# A helical minibinder against an IclR family regulator

This site asks a binder to cover aromatic and aliphatic side chains while accommodating the aspartates, histidines and exposed loop backbone around them. Burying nonpolar surface is generally favorable, but polar groups stripped of water need new partners. The target is a bacterial DNA-binding transcriptional regulator of the IclR family, possibly just one domain of it.

Target sequence: MATWTFLTNHAHVLLCVADNANVRLRDVAVQVGITERAAQRIVTELEEAGYLDREREGRRNTYRLNTAMPLRHPLDRDHRIGELLAAFANSQGK

The binder has 66 residues in two helices and meets the target mainly through helix 1.

Starting design: SSPEDEWEERIVSADIFMLELREAKLEEMEKSGEATPEDRAYLKKVREWRAAAKKQLREVRARMAQ

Co-folded model of the target and the binder:
């Protein structure tokens, strides 16, 4: 695997959450290749920016994505994160 | 197929989505006369990156099919 990804760590964390609404941050950290502390910071930043909400349910967080939120980059802002999430989900051969 | 290959396929697919979205926006800007020389150079890079990502997607899918 000799290629890099176009997506940022924030995008990778968002996709992990989209994949599993009850994901543990230690598992996000492993998947993305960052520390658990960094994953926690990114989730907080995404929540502060309005891309997700989190709710404590017993011993785990449950995440809800705000799929209508626009992508952040000026060239992308006519599109919603829901479109990115659909492209990610559809890649698995539907 | 391995969990690593499955994740790679999904990430590369998301990469392609983002690159195609930017390509379309930059092409729109070019047609409207709003594209700067910098935007046109960037469009060329976006097209190159998209081609590389599509090659990567074919390669990972080939590994997953084995």
């Amino acid at each position: 695997m000799a290629t890099w990804t176009f997506l940022t760590n924030h995008a990778h964390v968002l996709l992990c959450v989209a994949d599993n609404a009850n994901v543990r941050l230690r598992d996000v950290a492993v998947q993305v290749g960052i520390t658990e502390r960094a994953a926690q910071r990114i989730v907080t930043e995404l929540e502060e920016a309005g891309y997700l909400d989190r709710e404590r349910e017993g011993r785990r967080n449950t995440y809800r994505l705000n799929t209508a939120m626009p992508l952040r980059h000026p060239l992308d802002r006519d599109h919603r994160i829901g479109e990115l999430l659909a492209a990610f989900a559809n890649s698995q051969g539907k | 197929s391995s969990p690593e290959d499955e994740w790679e396929e999904r990430i590369v697919s998301a990469d392609i989505f983002m690159l195609e979205l930017r390509e379309a926006k930059l092409e729109e800007m070019e047609k409207s006369g709003e594209a700067t020389p910098e935007d046109r150079a960037y469009l060329k890079k976006v097209r190159e990156w998209r081609a590389a990502a599509k090659k990567q997607l074919r390669e990972v899918r080939a590994r997953m099919a084995q």

All structures and binding changes here come from computational prediction, not from the lab. Each variant is made from, and compared with, the baseline, meaning the best design so far.

## The Leu75 loop and the Ser91 tail

The variant p.Lys25Arg/p.Leu26Ile/p.Tyr42Asn is expected to weaken binding severely. In the baseline, binder Lys25 and Leu26 on helix 1 and Tyr42 on helix 2 gather around target Leu75, and Lys25 forms a salt bridge with target Asp78. The variant has no reliable predicted pose. Reshaping the cover over Leu75 may be the cause, although the replacements cannot be judged separately. The starting design stays.

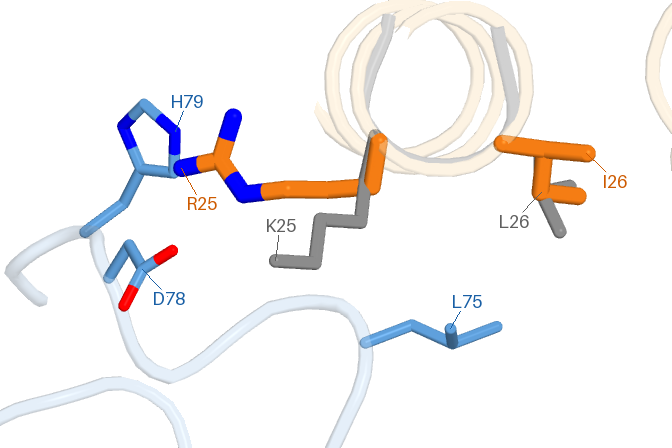
Binder p.Lys25Arg/p.Leu26Ile laid onto the earlier pose, with old side chains gray, new ones orange, and target Leu75, Asp78 and His79 blue. Throughout, dashed lines are the polar contacts of just the one model drawn; a bond that most other predictions lack is treated as absent in the text.

Honestly, the p.Ser13Asn mutant looks like an improvement in predicted binding. On binder helix 1, Ser13 rests against target Ser91, whereas Asn13 only grazes target Ala87 and Asn90. Binder Arg61 also loses its hydrogen bond to the target Ser91 backbone. An amide may suit this polar edge, but the contacts do not explain the gain. Asn13 enters the baseline.

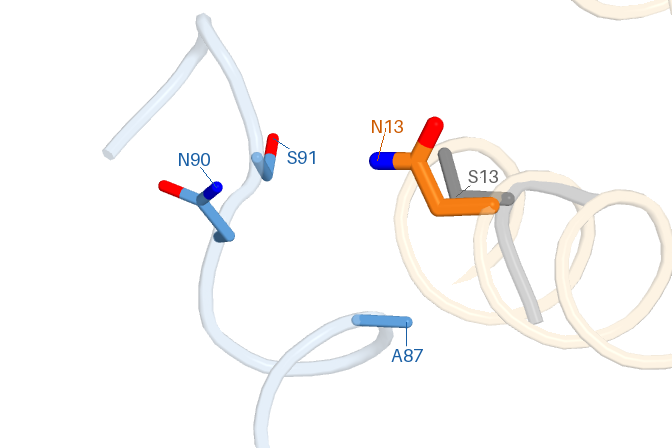
Binder p.Ser13Asn beside target Ala87, Asn90 and Ser91.

In the modelled complex, p.Glu9Arg/p.Leu19Tyr/p.Glu48Ala is a roughly affinity-neutral change. Binder Glu9 has no stable partner in this baseline, while Arg9 hydrogen-bonds to the target Asn90 backbone and lies against Ser91. Binder Tyr19 meets target Phe6 as leucine does, and position 48 on helix 2 stays unengaged. Meanwhile, binder Ile11 loses target Leu7 and binder Asp15 loses target Thr5, so gains and losses may cancel. The variant is not kept.

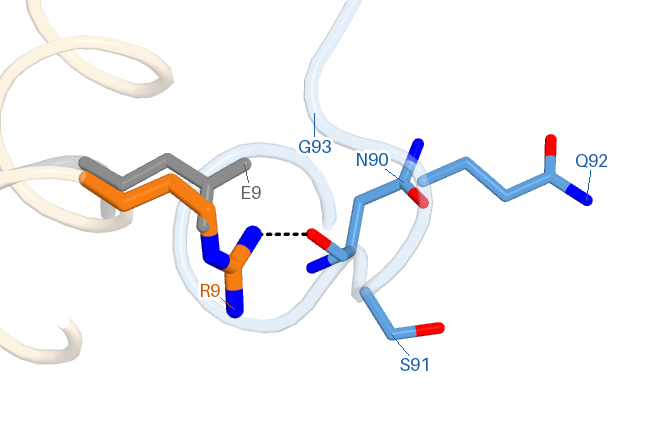
Binder p.Glu9Arg beside target Asn90, Ser91, Gln92 and Gly93.

Following p.Asn13Leu, the target is predicted to be bound about as well as by the baseline. Both side chains merely brush target Ala87 and Asn90. With so little contact, exchanging an amide for a hydrocarbon of similar size probably matters little. The binder retains Asn13.

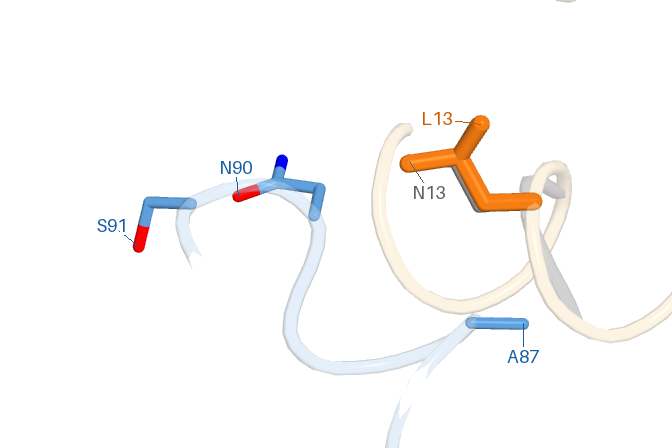
Binder p.Asn13Leu near target Ala87, Asn90 and Ser91.

## The nonpolar center and its acidic borders

The combination p.Ala14Met/p.Leu26Lys/p.Met64Arg is expected to weaken binding greatly. Binder Ala14, midway along helix 1, lightly touches target Leu7, Leu15, Leu84 and Phe88. Binder Leu26 covers target Leu75, and Met64 on helix 2 has no lasting contact. No dependable complex emerges, and the variant is dropped. Methionine may overfill the space at position 14, or lysine may be a poor substitute beside the target leucine.

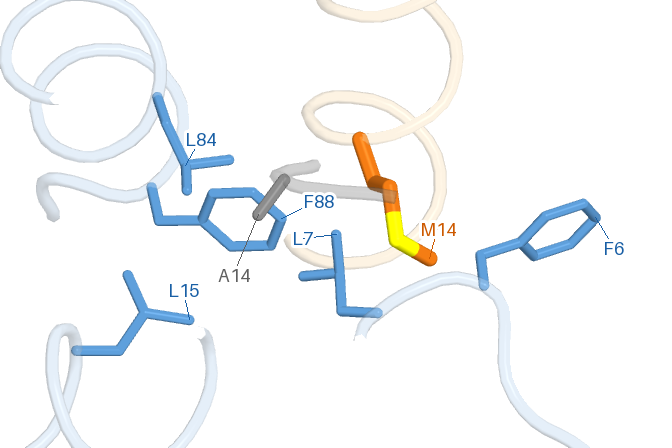
Binder p.Ala14Met among target Phe6, Leu7, Leu15, Leu84 and Phe88.

The p.Lys25Asn mutant looks like a large step backward in the prediction. Binder Asn25 still touches target Leu75, but the salt bridge to target Asp78 is gone. Farther along the helix, binder Ile11 loses target Leu7, and binder Met18 and Arg22 lose target Phe6. This lone replacement suggests that lysine's reach and charge help seat the whole helix. Lys25 stays.

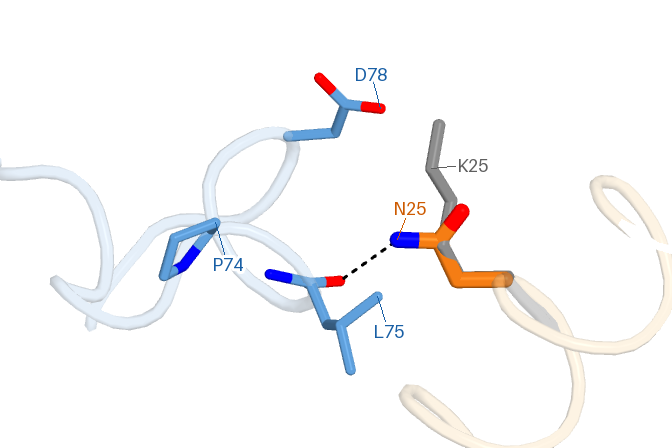
Binder p.Lys25Asn beside target Pro74, Leu75 and Asp78.

For the computed complex, p.Glu8Asn/p.Leu21Arg/p.Arg61Gln is a strongly affinity-reducing change. In the baseline, binder Glu8 touches target Thr3, binder Leu21 fits against target Asp76 and His79, and binder Arg61 has no regular partner. The variant cannot be placed with confidence and is set aside. Despite the acid nearby, arginine at 21 may be too long or too costly to bury, though the other replacements could contribute.

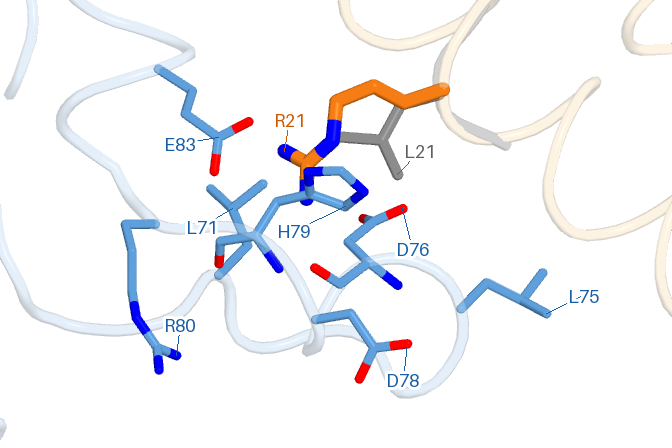
Binder p.Leu21Arg laid onto the earlier pose near target Asp76, Asp78, His79 and Glu83.

Following p.Arg10Lys/p.Asn13Ile, the target is predicted to be bound less well than by the baseline. Binder Lys10 preserves arginine's salt bridge to target Asp19 and its contact with target Phe88, but not the hydrogen bond to that residue's backbone. Binder Ile13 leans on target Ser91 in place of Ala87 and Asn90. Binder Ile11 loses target Leu7 and Phe88, and binder Leu21 loses target Asp76, which suggests a less snug helix. Neither replacement is adopted here.

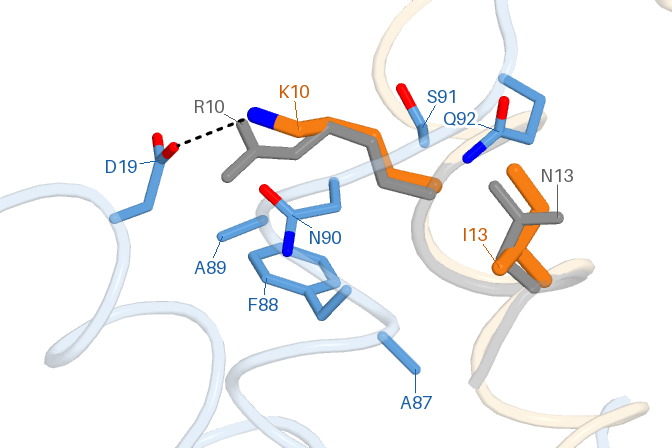
Binder p.Arg10Lys/p.Asn13Ile with target Asp19, Ala87, Phe88, Asn90 and Ser91.

On its own, p.Arg22Tyr is expected to weaken binding sharply. Binder Arg22 lies among target Phe6, His73, Leu75 and Asp76 and forms a salt bridge with the aspartate. With tyrosine there is no trustworthy pose. A rigid, neutral ring probably cannot reproduce both the flexible packing and the charge pairing, and Arg22 remains.

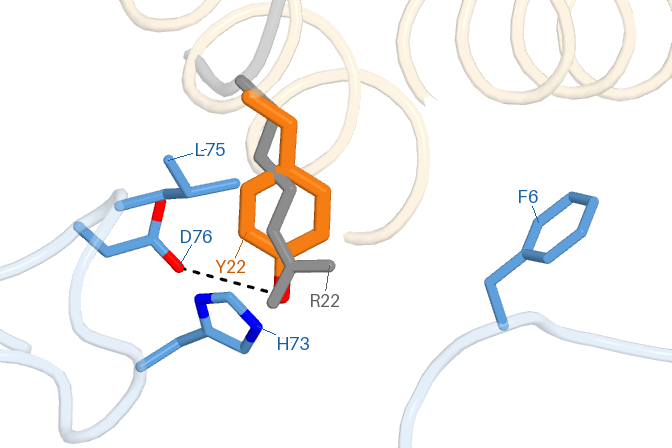
Binder p.Arg22Tyr among target Phe6, His73, Leu75 and Asp76.

The p.Arg10Ile/p.Asp15Ser mutant looks like a major setback for modelled binding. Binder Arg10 pairs with target Asp19, while binder Asp15 hydrogen-bonds to target Thr5 and the backbone of Phe6 and Leu7. Isoleucine cannot form a salt bridge, and serine may be too short to reach that loop. Either could explain why the variant lacks a convincing pose. The baseline is unchanged.

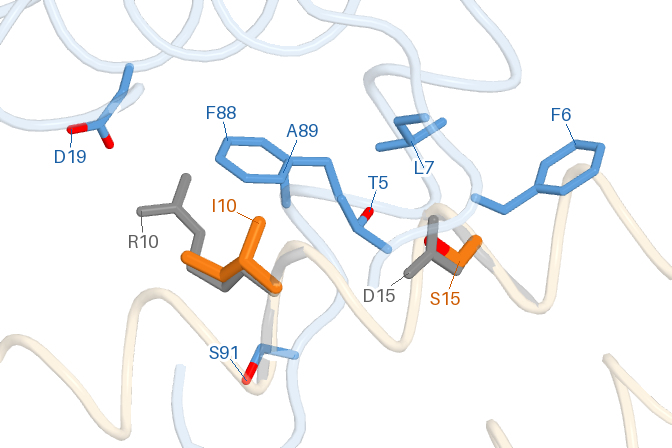
Binder p.Arg10Ile/p.Asp15Ser laid onto the earlier pose with target Thr5, Phe6, Leu7, Asp19 and Phe88.

In complex with the target, p.Leu21Tyr/p.Arg22Leu/p.Lys25Phe is predicted to be a heavily affinity-reducing change. Binder Leu21 normally sits against target Asp76 and His79, while binder Arg22 and Lys25 pair with target Asp76 and Asp78, respectively. The variant offers this acidic loop only uncharged side chains, and its placement is uncertain. The result fits the single replacements at 22 and 25 but says little about Tyr21. None is retained.

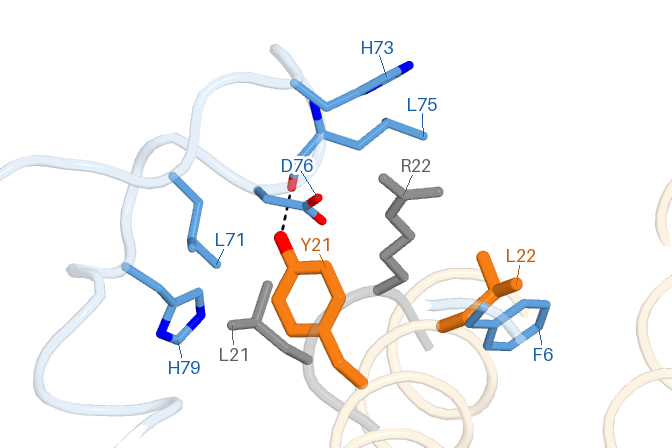
Binder p.Leu21Tyr/p.Arg22Leu near target Phe6, His73, Leu75, Asp76 and His79.

## The Phe88 helix, the adjoining tail and the Phe6 patch

Following p.Glu9Asn/p.Arg10Lys/p.Leu21Val, the target is predicted to be bound better than by the baseline. Binder Asn9 gains a hydrogen bond to target Ser91 where glutamate has no stable contact. Binder Lys10 keeps the salt bridge to target Asp19 and rests on Phe88 and Ser91, and the smaller binder Val21 still reaches target Asp76 and His79. The new hydrogen bond may help, but no replacement is isolated, and Lys10 also occurs in an earlier variant that fares worse. All three join the baseline.

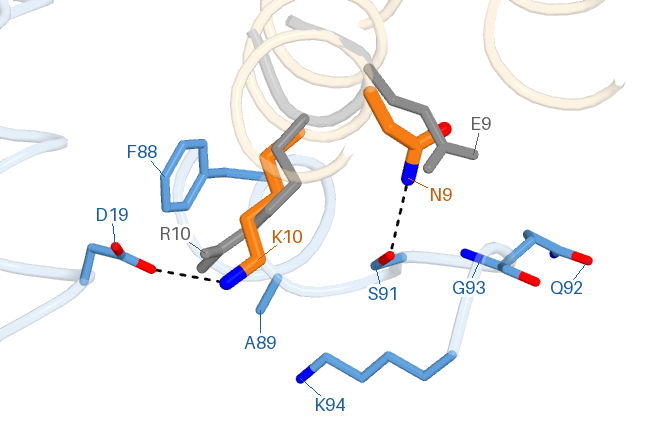
Binder p.Glu9Asn/p.Arg10Lys beside target Asp19, Phe88 and Ser91.

The pair p.Lys10Phe/p.Phe17His is expected to weaken binding drastically. It removes the binder's charge opposite target Asp19 and puts a smaller, more polar ring where binder Phe17 covers target Glu83, Leu84 and Ala87. The prediction settles on no reliable arrangement. Lost charge pairing and poorer nonpolar cover are both plausible causes, and the baseline stands.

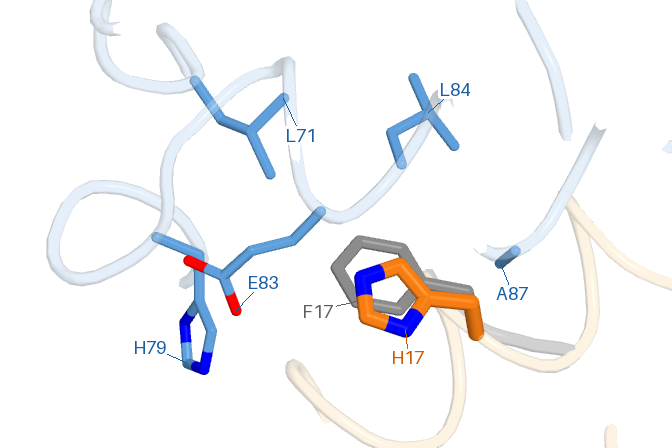
Binder p.Phe17His laid onto the earlier pose near target Glu83, Leu84 and Ala87.

Honestly, the p.Asn9Arg/p.Leu19Tyr mutant looks like a gain in computed affinity. Binder Arg9 hydrogen-bonds to the target Asn90 backbone, replacing asparagine's bond to Ser91, and binder Tyr19 maintains the contact with target Phe6. Binder Trp7 gains target Leu15, although binder Ile11 loses target Leu7 and binder Asp15 loses hydrogen bonds to target Thr5 and the Phe6 backbone. Arg9 and Tyr19 bring no benefit in the earlier variant with p.Glu48Ala, so their value seems to depend on the surrounding sequence. Both are carried forward.

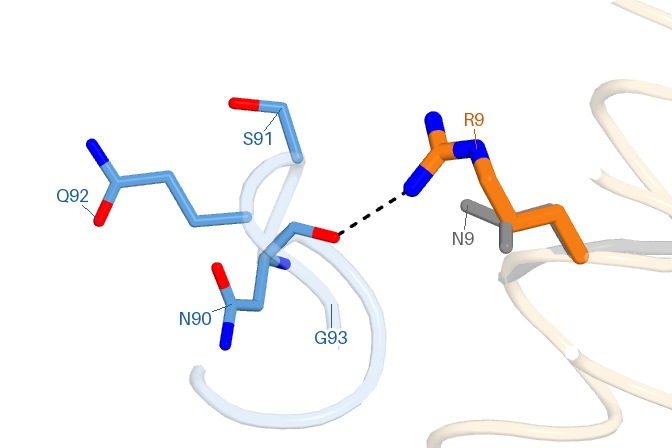
Binder p.Asn9Arg near target Asn90, Ser91, Gln92 and Gly93.

For the modelled complex, p.Ile11Arg/p.Ala14Trp is a severely affinity-reducing change. Binder Ile11 and Ala14 both lie against target Phe88 in the baseline. The variant brings a charge and a very large ring to that nonpolar spot and yields no credible pose. Charge burial, crowding or both may be responsible, and neither replacement is kept.

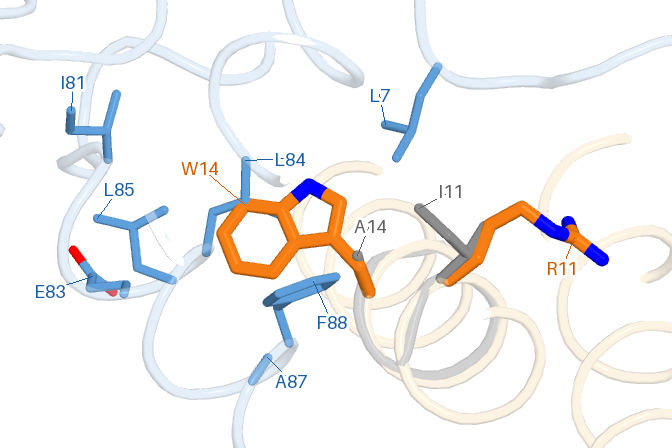
Binder p.Ile11Arg/p.Ala14Trp laid onto the earlier pose with target Leu7, Leu84, Ala87 and Phe88.

Following p.Met18Ile, the target is expected to be bound more weakly than by the baseline. Binder Met18, in the middle of the interface, reaches target Phe6, Leu71, Asp76 and Leu84. Isoleucine retains only Leu84, and binder Arg22 also loses target Phe6. Both side chains are hydrophobic, so methionine's length and flexibility probably make the difference. Met18 stays.

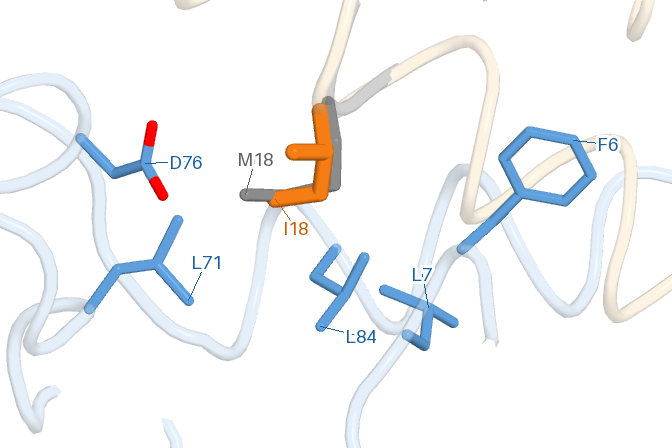
Binder p.Met18Ile among target Phe6, Leu7, Leu71, Asp76 and Leu84.

The variant p.Ala14Phe/p.Val21Thr/p.Lys25Ser is expected to weaken binding by a wide margin. It enlarges the binder residue facing target Phe88, adds a hydroxyl opposite target Asp76 and His79, and removes the charge that pairs with target Asp78. With no secure pose, the causes cannot be separated, though bulk at 14 and loss of Lys25 both echo earlier setbacks. The variant is discarded.

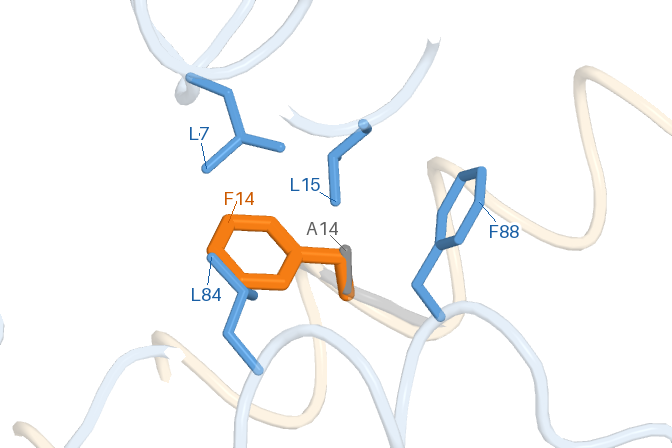
Binder p.Ala14Phe laid onto the earlier pose near target Leu7, Leu15, Leu84 and Phe88.

## The whole interface

The best design differs from the start by p.Glu9Arg/p.Arg10Lys/p.Ser13Asn/p.Leu19Tyr/p.Leu21Val. It is predicted to bind far better than the starting design, and its interface is modelled with confidence.

Final design: SSPEDEWERKIVNADIFMYEVREAKLEEMEKSGEATPEDRAYLKKVREWRAAAKKQLREVRARMAQ

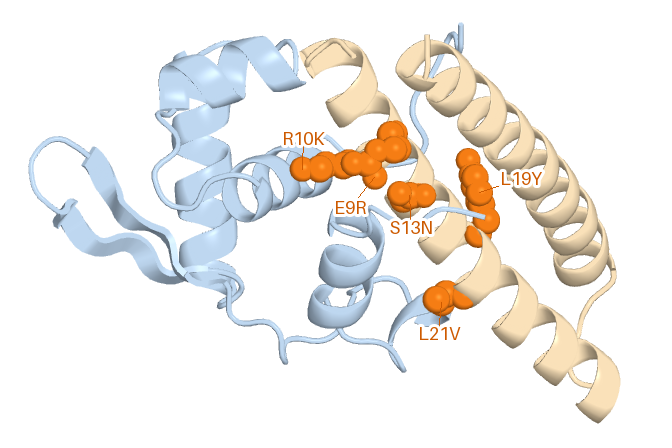
The final complex, with the target pale blue, the binder pale orange and side chains that differ from the start shown as orange spheres.

The predictions favor a helix with a nonpolar stripe down its binding face. Binder Trp7 covers target Leu15, Cys16, Gln31 and Phe88, with binder Ile11 and a small Ala14 also meeting Phe88. The binder's aromatic Phe17 and flexible Met18 share target Leu84, and Met18 extends to target Phe6, as do binder Tyr19 and Trp49. Binder Tyr42 adds cover over target Leu75, and a compact valine or leucine fits at binder position 21.

Around that stripe, they favor long, positive side chains opposite the target's acids: binder Lys10 for Asp19, Arg22 for Asp76 and Lys25 for Asp78. Single replacements support this at 22 and 25, while the evidence at 10 comes only from combinations. Binder positions 9 and 13 are more tolerant, and in the best design both hold polar side chains that hydrogen-bond to the target Asn90 backbone.

The predictions argue against removing those positive charges or putting a shorter, branched residue at binder position 18. Bulk at 14, charge at 11 or 21 and a polar ring at 17 also look risky, although each appears only alongside other replacements.